Scientist: This site on the SSB domain of Rickettsia conorii single-stranded DNA-binding protein sets greasy helix side chains beside a strand with polar backbone groups. How can a nanobody satisfy both?

The target is: LNKVILIGNVGRDPEMRTTGEGKKIINLSLATTETWKDRITSERKERTEWHRVVIFSEGLVSVVERYVTKGSKLYIEGSLQTRKWNDNSGQEKYTTEVVLQNFNSQL

The starting nanobody is: QVQLVESGGGLVQAGGSLRLSCAASGSLSSYYMLGWYRQAPGKQRELVAAIILQITIIYADSVKGRFTLSRDNAKNTVYLQMNSLKPEDTAVYYCNVRSSNEYWGQGTQVTVSS

Computed backbone of the complex, before any changes:
């Protein structure tokens, strides 16, 4: 099983991209924020994690492009995928993304 | 494969209220967009309200402040509460859900008399 569920806020307006095959996709940054009270200092604390989200589903791409903006709160389900790339110095790097390829769980 | 059963339409006087319901045969969490469209005679079908990615709710400008979209996940039902109805709201209202496929209800007539 490979499933990721996130509820968070979009960090900036979704970015439309076109793949080498001409397919439209969307890149999102999604922020998840946890808050708590520090046991020792009694200060309010926050931790924000940023998630790279890639949307391949054609129908969802069109909806997100039209209706989703910075600050939108979203519930997403996707899968983890890790891609390899080379940085400017030629070093291999790995980036893990939450990928939305199919949004269909009909029985 | 997905069945959508709409109810709650009818005739109402201007200023009145109606609540539309759309019962889905499957889980509402399966859809990245769900809500209501309407089509008046001689006009194109237009979006009224939708829930996008479970949380974000959008409304057409013409209904903001008067209509409220909600859902009950336990009953797999989407609701449109329509308040302060105007004759311009007269239309056939269609439930719509989207995933990898798009599904429509049969439509329910709403008629607002002056």
């Amino acid at each position: 099983l490979n499933k990721v569920i996130l509820i968070g806020n979009v960090g900036r307006d979704p970015e439309m991209r076109t793949t080498g095959e001409g397919k439209k996709i969307i890149n999102l940054s999604l922020a998840t924020t946890e808050t708590w009270k520090d046991r020792i200092t009694s200060e309010r604390k926050e931790r924000t994690e940023w998630h790279r989200v890639v949307i391949f589903s054609e129908g969802l791409v069109s909806v997100v492009e039209r209706y989703v903006t910075k600050g939108s709160k979203l519930y997403i389900e996707g899968s983890l995928q890790t891609r390899k790339w080379n940085d400017n110095s030629g070093q291999e790097k790995y980036t893990t993304e939450v990928v939305l390829q199919n949004f269909n769980s009909q029985l | 494969q997905v069945q959508l059963v709409e109810s709650g339409g009818g005739l109402v006087q201007a200023g009145g209220s109606l609540r539309l319901s759309c019962a889905a045969s499957g889980s509402l969490s399966s859809y990245y967009m769900l809500g209501w469209y309407r089509q008046a005679p001689g006009k194109q079908r237009e979006l009224v309200a939708a829930i996008i990615l479970q949380i974000t709710i959008i409304y057409a400008d013409s209904v903001k402040g008067r209509f409220t979209l909600s859902r009950d996940n336990a009953k797999n039902t989407v609701y449109l509460q329509m308040n302060s109805l105007k004759p311009e709201d007269t239309a056939v209202y269609y439930c719509n859900v989207r995933s990898s496929n798009e599904y429509w209800g049969q439509g329910t007539q709403v008629t607002v008399s002056s």

Colleague: The structures and effects here are all model predictions, with no binding measurements behind them. Numbering runs sequentially along each chain, without an antibody scheme. Initially, the binder's CDR1 meets the target helix around V63, CDR2 spans that helix and the K73 to Y75 strand, and CDR3 reaches the loop at N104.

Scientist: What does I52→Y + T56→W do in CDR2?

Colleague: It ranks far lower, so the start remains the running best. Binder I52 lay against target V63 and Y67, while binder T56 hydrogen-bonded to the target's K73 backbone. Two large rings may not fit there, though the variant cannot be placed reliably.

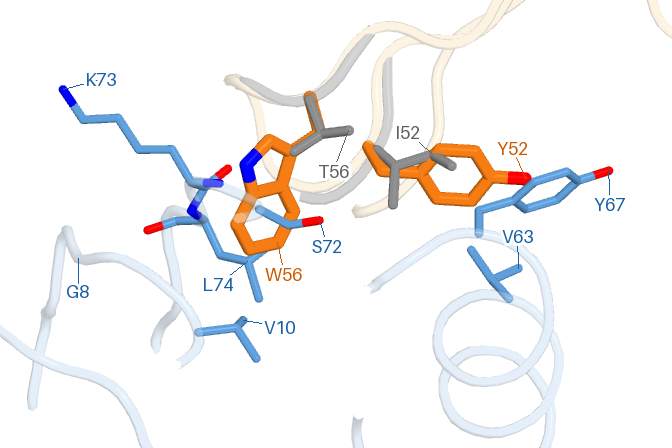
I52→Y + T56→W is overlaid on the earlier pose, with old side chains gray, new ones orange, and target residues including V63, Y67 and K73 blue. Only one of the repeated predictions is pictured each time, with dashes for its possible hydrogen bonds; the text follows the consensus of the predictions, so the two can differ.

Scientist: And Y31→F + S100→R, in CDR1 and CDR3?

Colleague: That is predicted to be beneficial and becomes the running best. Position 31 only grazes target F103 with either ring. Position 100 trades a hydrogen bond to target N104 for a glancing contact with N102, and binder L53 gains packing against target F103. That packing might help, but neither swap can be credited alone.

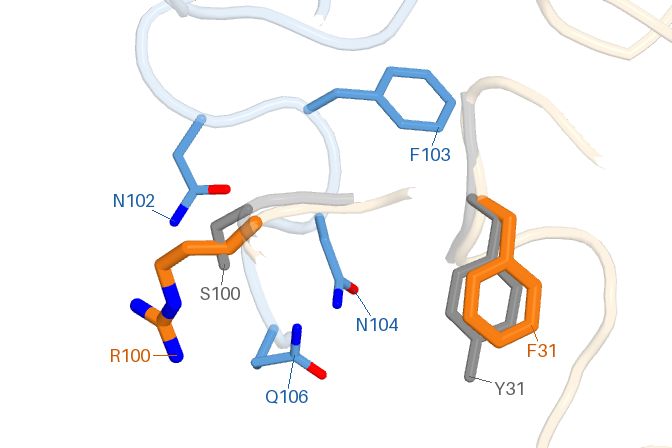
Y31→F + S100→R is shown near target N102, F103 and N104.

Scientist: How about I52→T + L53→P in CDR2?

Colleague: This step ranks much lower and is dropped. Binder L53 nestled against target L60, L74 and F103 and made a backbone hydrogen bond with Y75. No trustworthy pose emerges, but proline lacks the amide hydrogen used in strand pairing, and threonine offers the helix less nonpolar surface, so either could hurt.

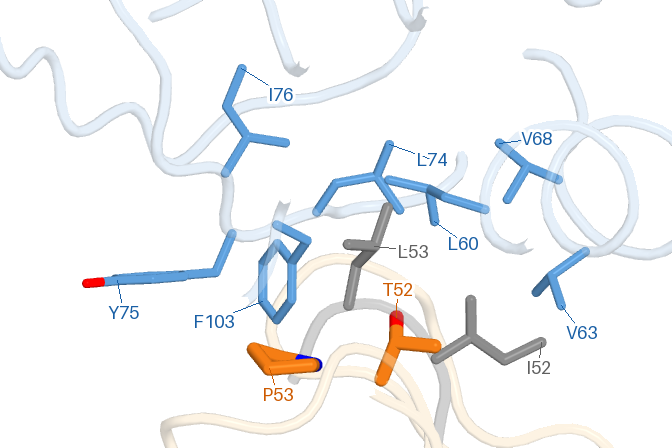
I52→T + L53→P is overlaid on the earlier pose near target L60, V63, L74 and Y75.

Scientist: What comes of F31→D + Y32→M in CDR1?

Colleague: It is predicted to be strongly deleterious and is discarded. Binder Y32 covered target G59, L60, V63 and F103 and hydrogen-bonded to the L60 backbone. Methionine finds no lasting contact, and binder D31 stays peripheral. The nanobody shifts, losing its backbone bond to target Y75, which suggests the tyrosine helps hold it in register.

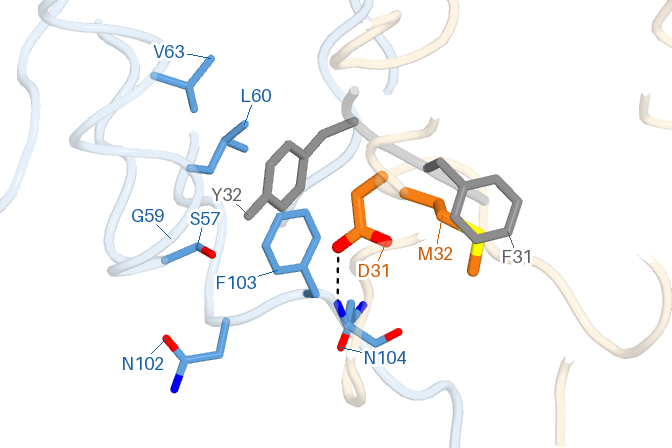
F31→D + Y32→M is shown with target G59, L60, V63 and F103.

Scientist: What about F31→Y + I55→T, across CDR1 and CDR2?

Colleague: The pair ranks lower and is not kept. Position 31 still only brushes target F103. Binder I55 rested on target K73, L74 and Y75; threonine hydrogen-bonds to their backbone but packs against K73 alone. Those bonds may not repay the lost nonpolar contact, although the reversion at 31 could also contribute.

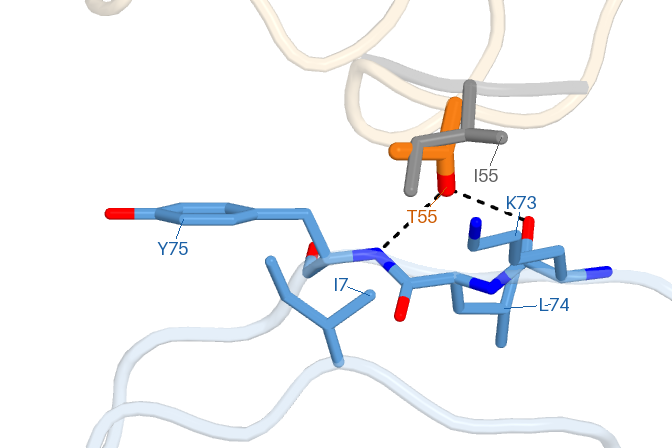
I55→T is shown beside target I7, K73, L74 and Y75.

Scientist: And Y32→F + R100→V?

Colleague: The prediction is deleterious, so the running best stands. Phenylalanine retains target G59, L60 and V63 but loses F103 and the hydrogen bond to L60. Valine, like arginine, only skims the target loop. The tyrosine hydroxyl may be useful, but this step does not isolate it.

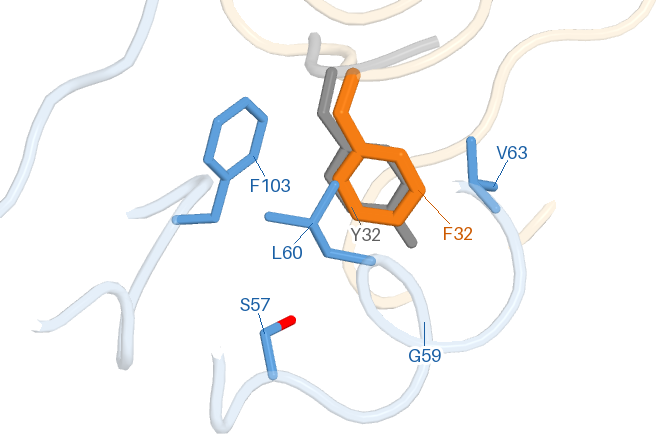
Y32→F is shown with target G59, L60, V63 and F103.

Scientist: What does I55→L do alone?

Colleague: It ranks higher and is carried forward. Leucine keeps the contacts with target K73, L74 and Y75 and adds I7. Moving the branch one carbon outward apparently lets an equally greasy side chain fit this sheet surface better.

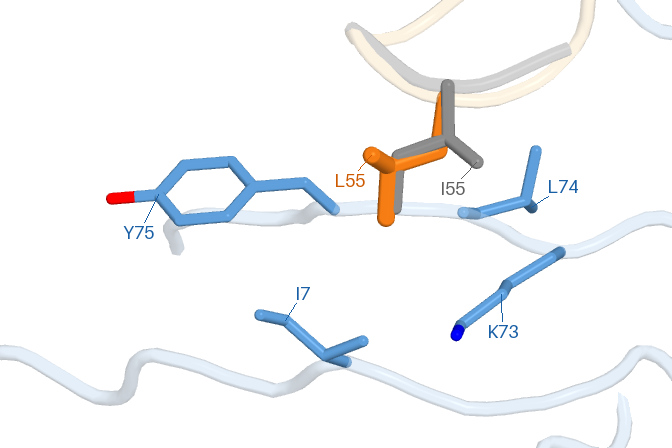
I55→L is shown against target I7, K73, L74 and Y75.

Scientist: How does Y32→I + T56→A fare?

Colleague: Far lower in rank, and it is set aside. In the running best, Y32 hydrogen-bonds to the target backbone at G59 and L60, and T56 holds the target's K73 backbone through both its main chain and its side chain. Removing both hydroxyls and the ring plausibly undermines two anchors, though the new placement is uncertain.

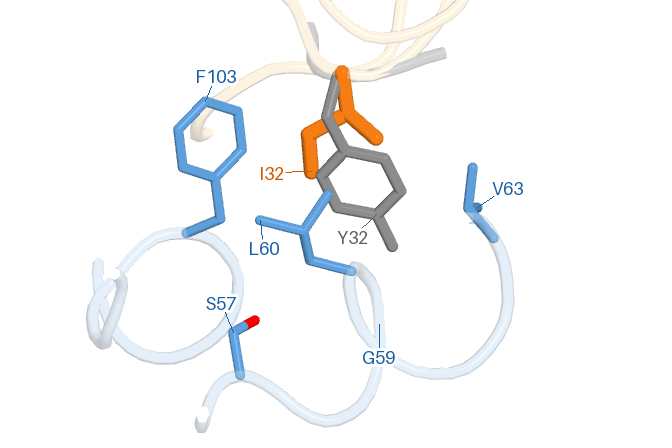
Y32→I is shown near target G59, L60, V63 and F103.

Scientist: And L53→M + R100→L?

Colleague: That is predicted to be deleterious, and neither swap stays. Methionine preserves leucine's contacts and even adds target I76. However, binder R100 has a backbone hydrogen bond to target F103 in the running best, whereas its replacement merely brushes N102 and N104. That loss, or methionine's flexibility, may outweigh the extra packing.

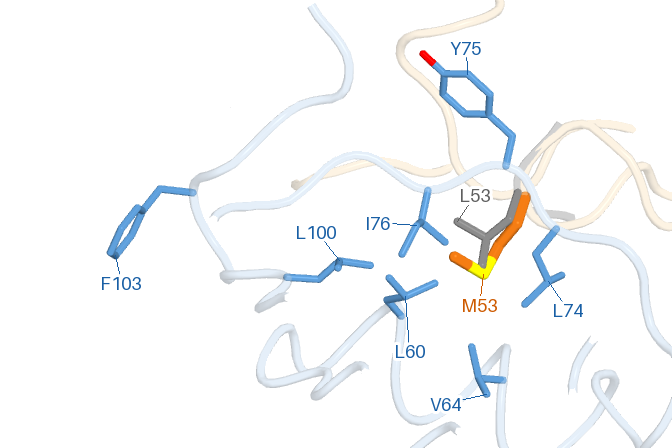
L53→M is shown among target L60, L74, Y75 and I76.

Scientist: What happens with F31→G + Y32→H?

Colleague: It ranks far below the running best, which stays. Binder F31 hardly met the target, but glycine could loosen CDR1, and histidine is smaller and more polar than the tyrosine that covered target L60 and V63. Without a dependable pose, both explanations are tentative.

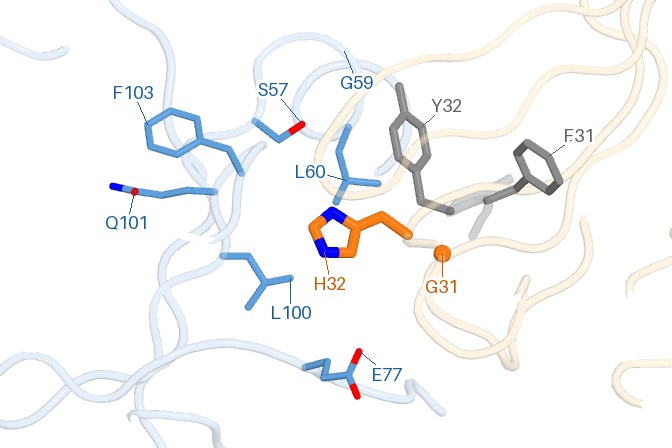
F31→G + Y32→H is shown near target G59, L60 and F103.

Scientist: What about L55→D + S99→M, in CDR2 and CDR3?

Colleague: A strongly deleterious effect is predicted, so both are dropped. The model finds no convincing arrangement. Binder S99 only grazed target F103, whereas binder L55 covered target I7, K73, L74 and Y75. Burying a charge there is probably costly, even with a lysine nearby.

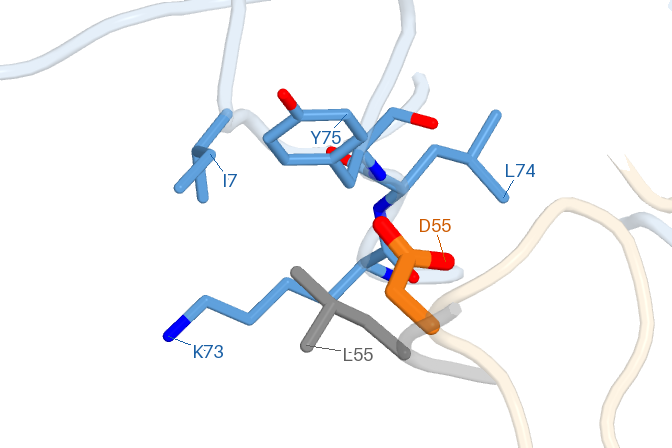
L55→D is overlaid on the earlier pose beside target I7, K73, L74 and Y75.

Scientist: And M33→F in CDR1?

Colleague: It is predicted to be neutral, and methionine stays. Both side chains lean on target V63, so the ring seems to find nothing extra.

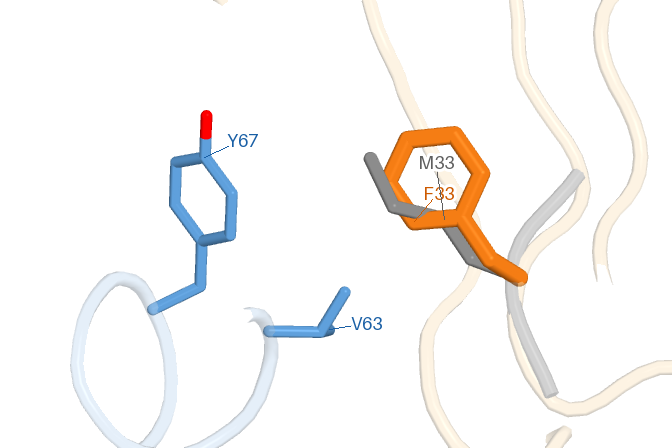
M33→F is shown with target V63 and Y67.

Scientist: How does L55→G + S99→T compare?

Colleague: It ranks much lower and is left behind. The complex is too uncertain to read new contacts from. Threonine is a modest change at a marginal position, while glycine removes the whole side chain that reached target I7 and Y75, making it the likelier cause.

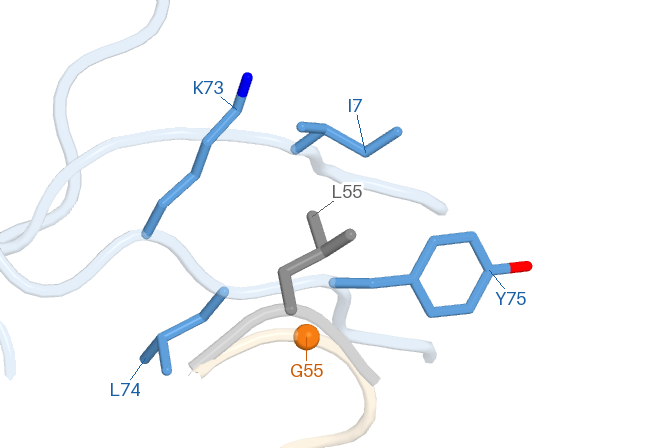
L55→G is overlaid on the earlier pose near target I7, K73, L74 and Y75.

Scientist: What of I58→P + R98→T, in CDR2 and CDR3?

Colleague: This step is predicted to be highly deleterious and is not adopted. Proline still meets target Y67, as isoleucine did, and position 98 moves from brushing target V63 to brushing G59. Yet binder Y32 loses both hydrogen bonds to the target backbone and its packing on V63, so the damage may be indirect, through altered loop geometry.

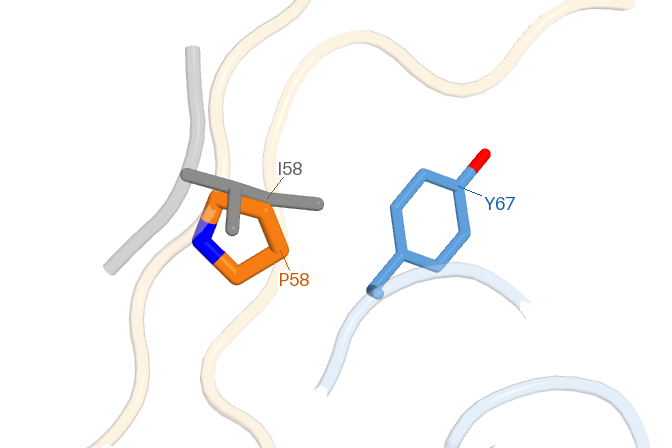
I58→P is shown beside target Y67.

Scientist: And I52→T + L53→A?

Colleague: The rank falls sharply, leaving the running best unchanged. The old side chains covered target V63, Y67, L60 and L74, and the variant has no reliable placement. Alanine, unlike proline, can still donate a backbone hydrogen bond, so lost hydrophobic bulk is a plausible explanation for both steps at this pair.

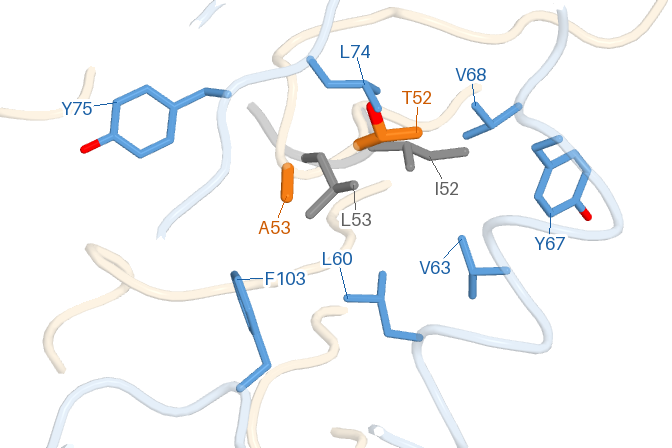
I52→T + L53→A is overlaid on the earlier pose near target L60, V63, Y67 and L74.

Scientist: What does S30→R + L55→F do, in CDR1 and CDR2?

Colleague: It ranks higher and becomes the running best. Serine was only skimming target F103 to S105, while arginine lies against L107, perhaps using its aliphatic stem. Phenylalanine keeps target I7, K73 and Y75 but gives up L74, and binder Y32 loses its bond to target G59. Either swap could supply the gain.

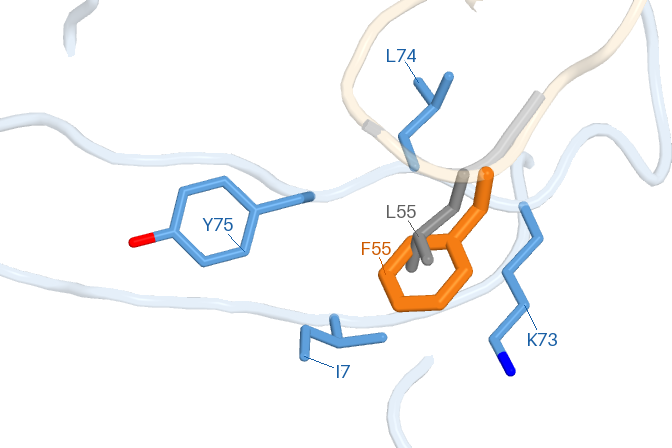
L55→F is shown with target I7, K73, L74 and Y75.

Scientist: Which design is best overall?

Colleague: That one, which carries S30→R + Y31→F + I55→F + S100→R relative to the start. It ranks far higher than the starting nanobody, and its interface is predicted with confidence.

Its sequence is: QVQLVESGGGLVQAGGSLRLSCAASGSLSRFYMLGWYRQAPGKQRELVAAIILQFTIIYADSVKGRFTLSRDNAKNTVYLQMNSLKPEDTAVYYCNVRSRNEYWGQGTQVTVSS

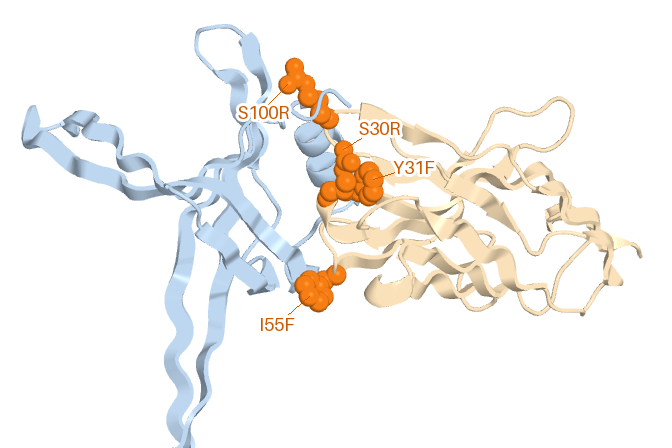
The whole final complex shows the target in pale blue, the binder in pale orange, and side chains that differ from the start as orange spheres.

Scientist: So what does this target want from a binder?

Colleague: The predictions favor hydrophobic packing around a paired backbone. Binder I52 and L53 supply aliphatic bulk against target L60, V63, Y67 and L74, with binder L47 and I58 also meeting Y67. Binder L53 and T56 hydrogen-bond to the target strand at Y75 and K73. Position 55 does best with a large nonpolar side chain that reaches target I7, either leucine or phenylalanine. Position 32 favors tyrosine over the helix, although its hydrogen bonds are absent from the final model. Arginines at 30 and 100 suit the target loop, and 33 accepts methionine or phenylalanine.

The predictions disfavor small or polar residues at 55, replacing Y32, shrinking 52 and 53 together, large rings at both 52 and 56, and proline at 53 or 58. Those warnings all come from paired swaps, so the blame on any single position remains an inference.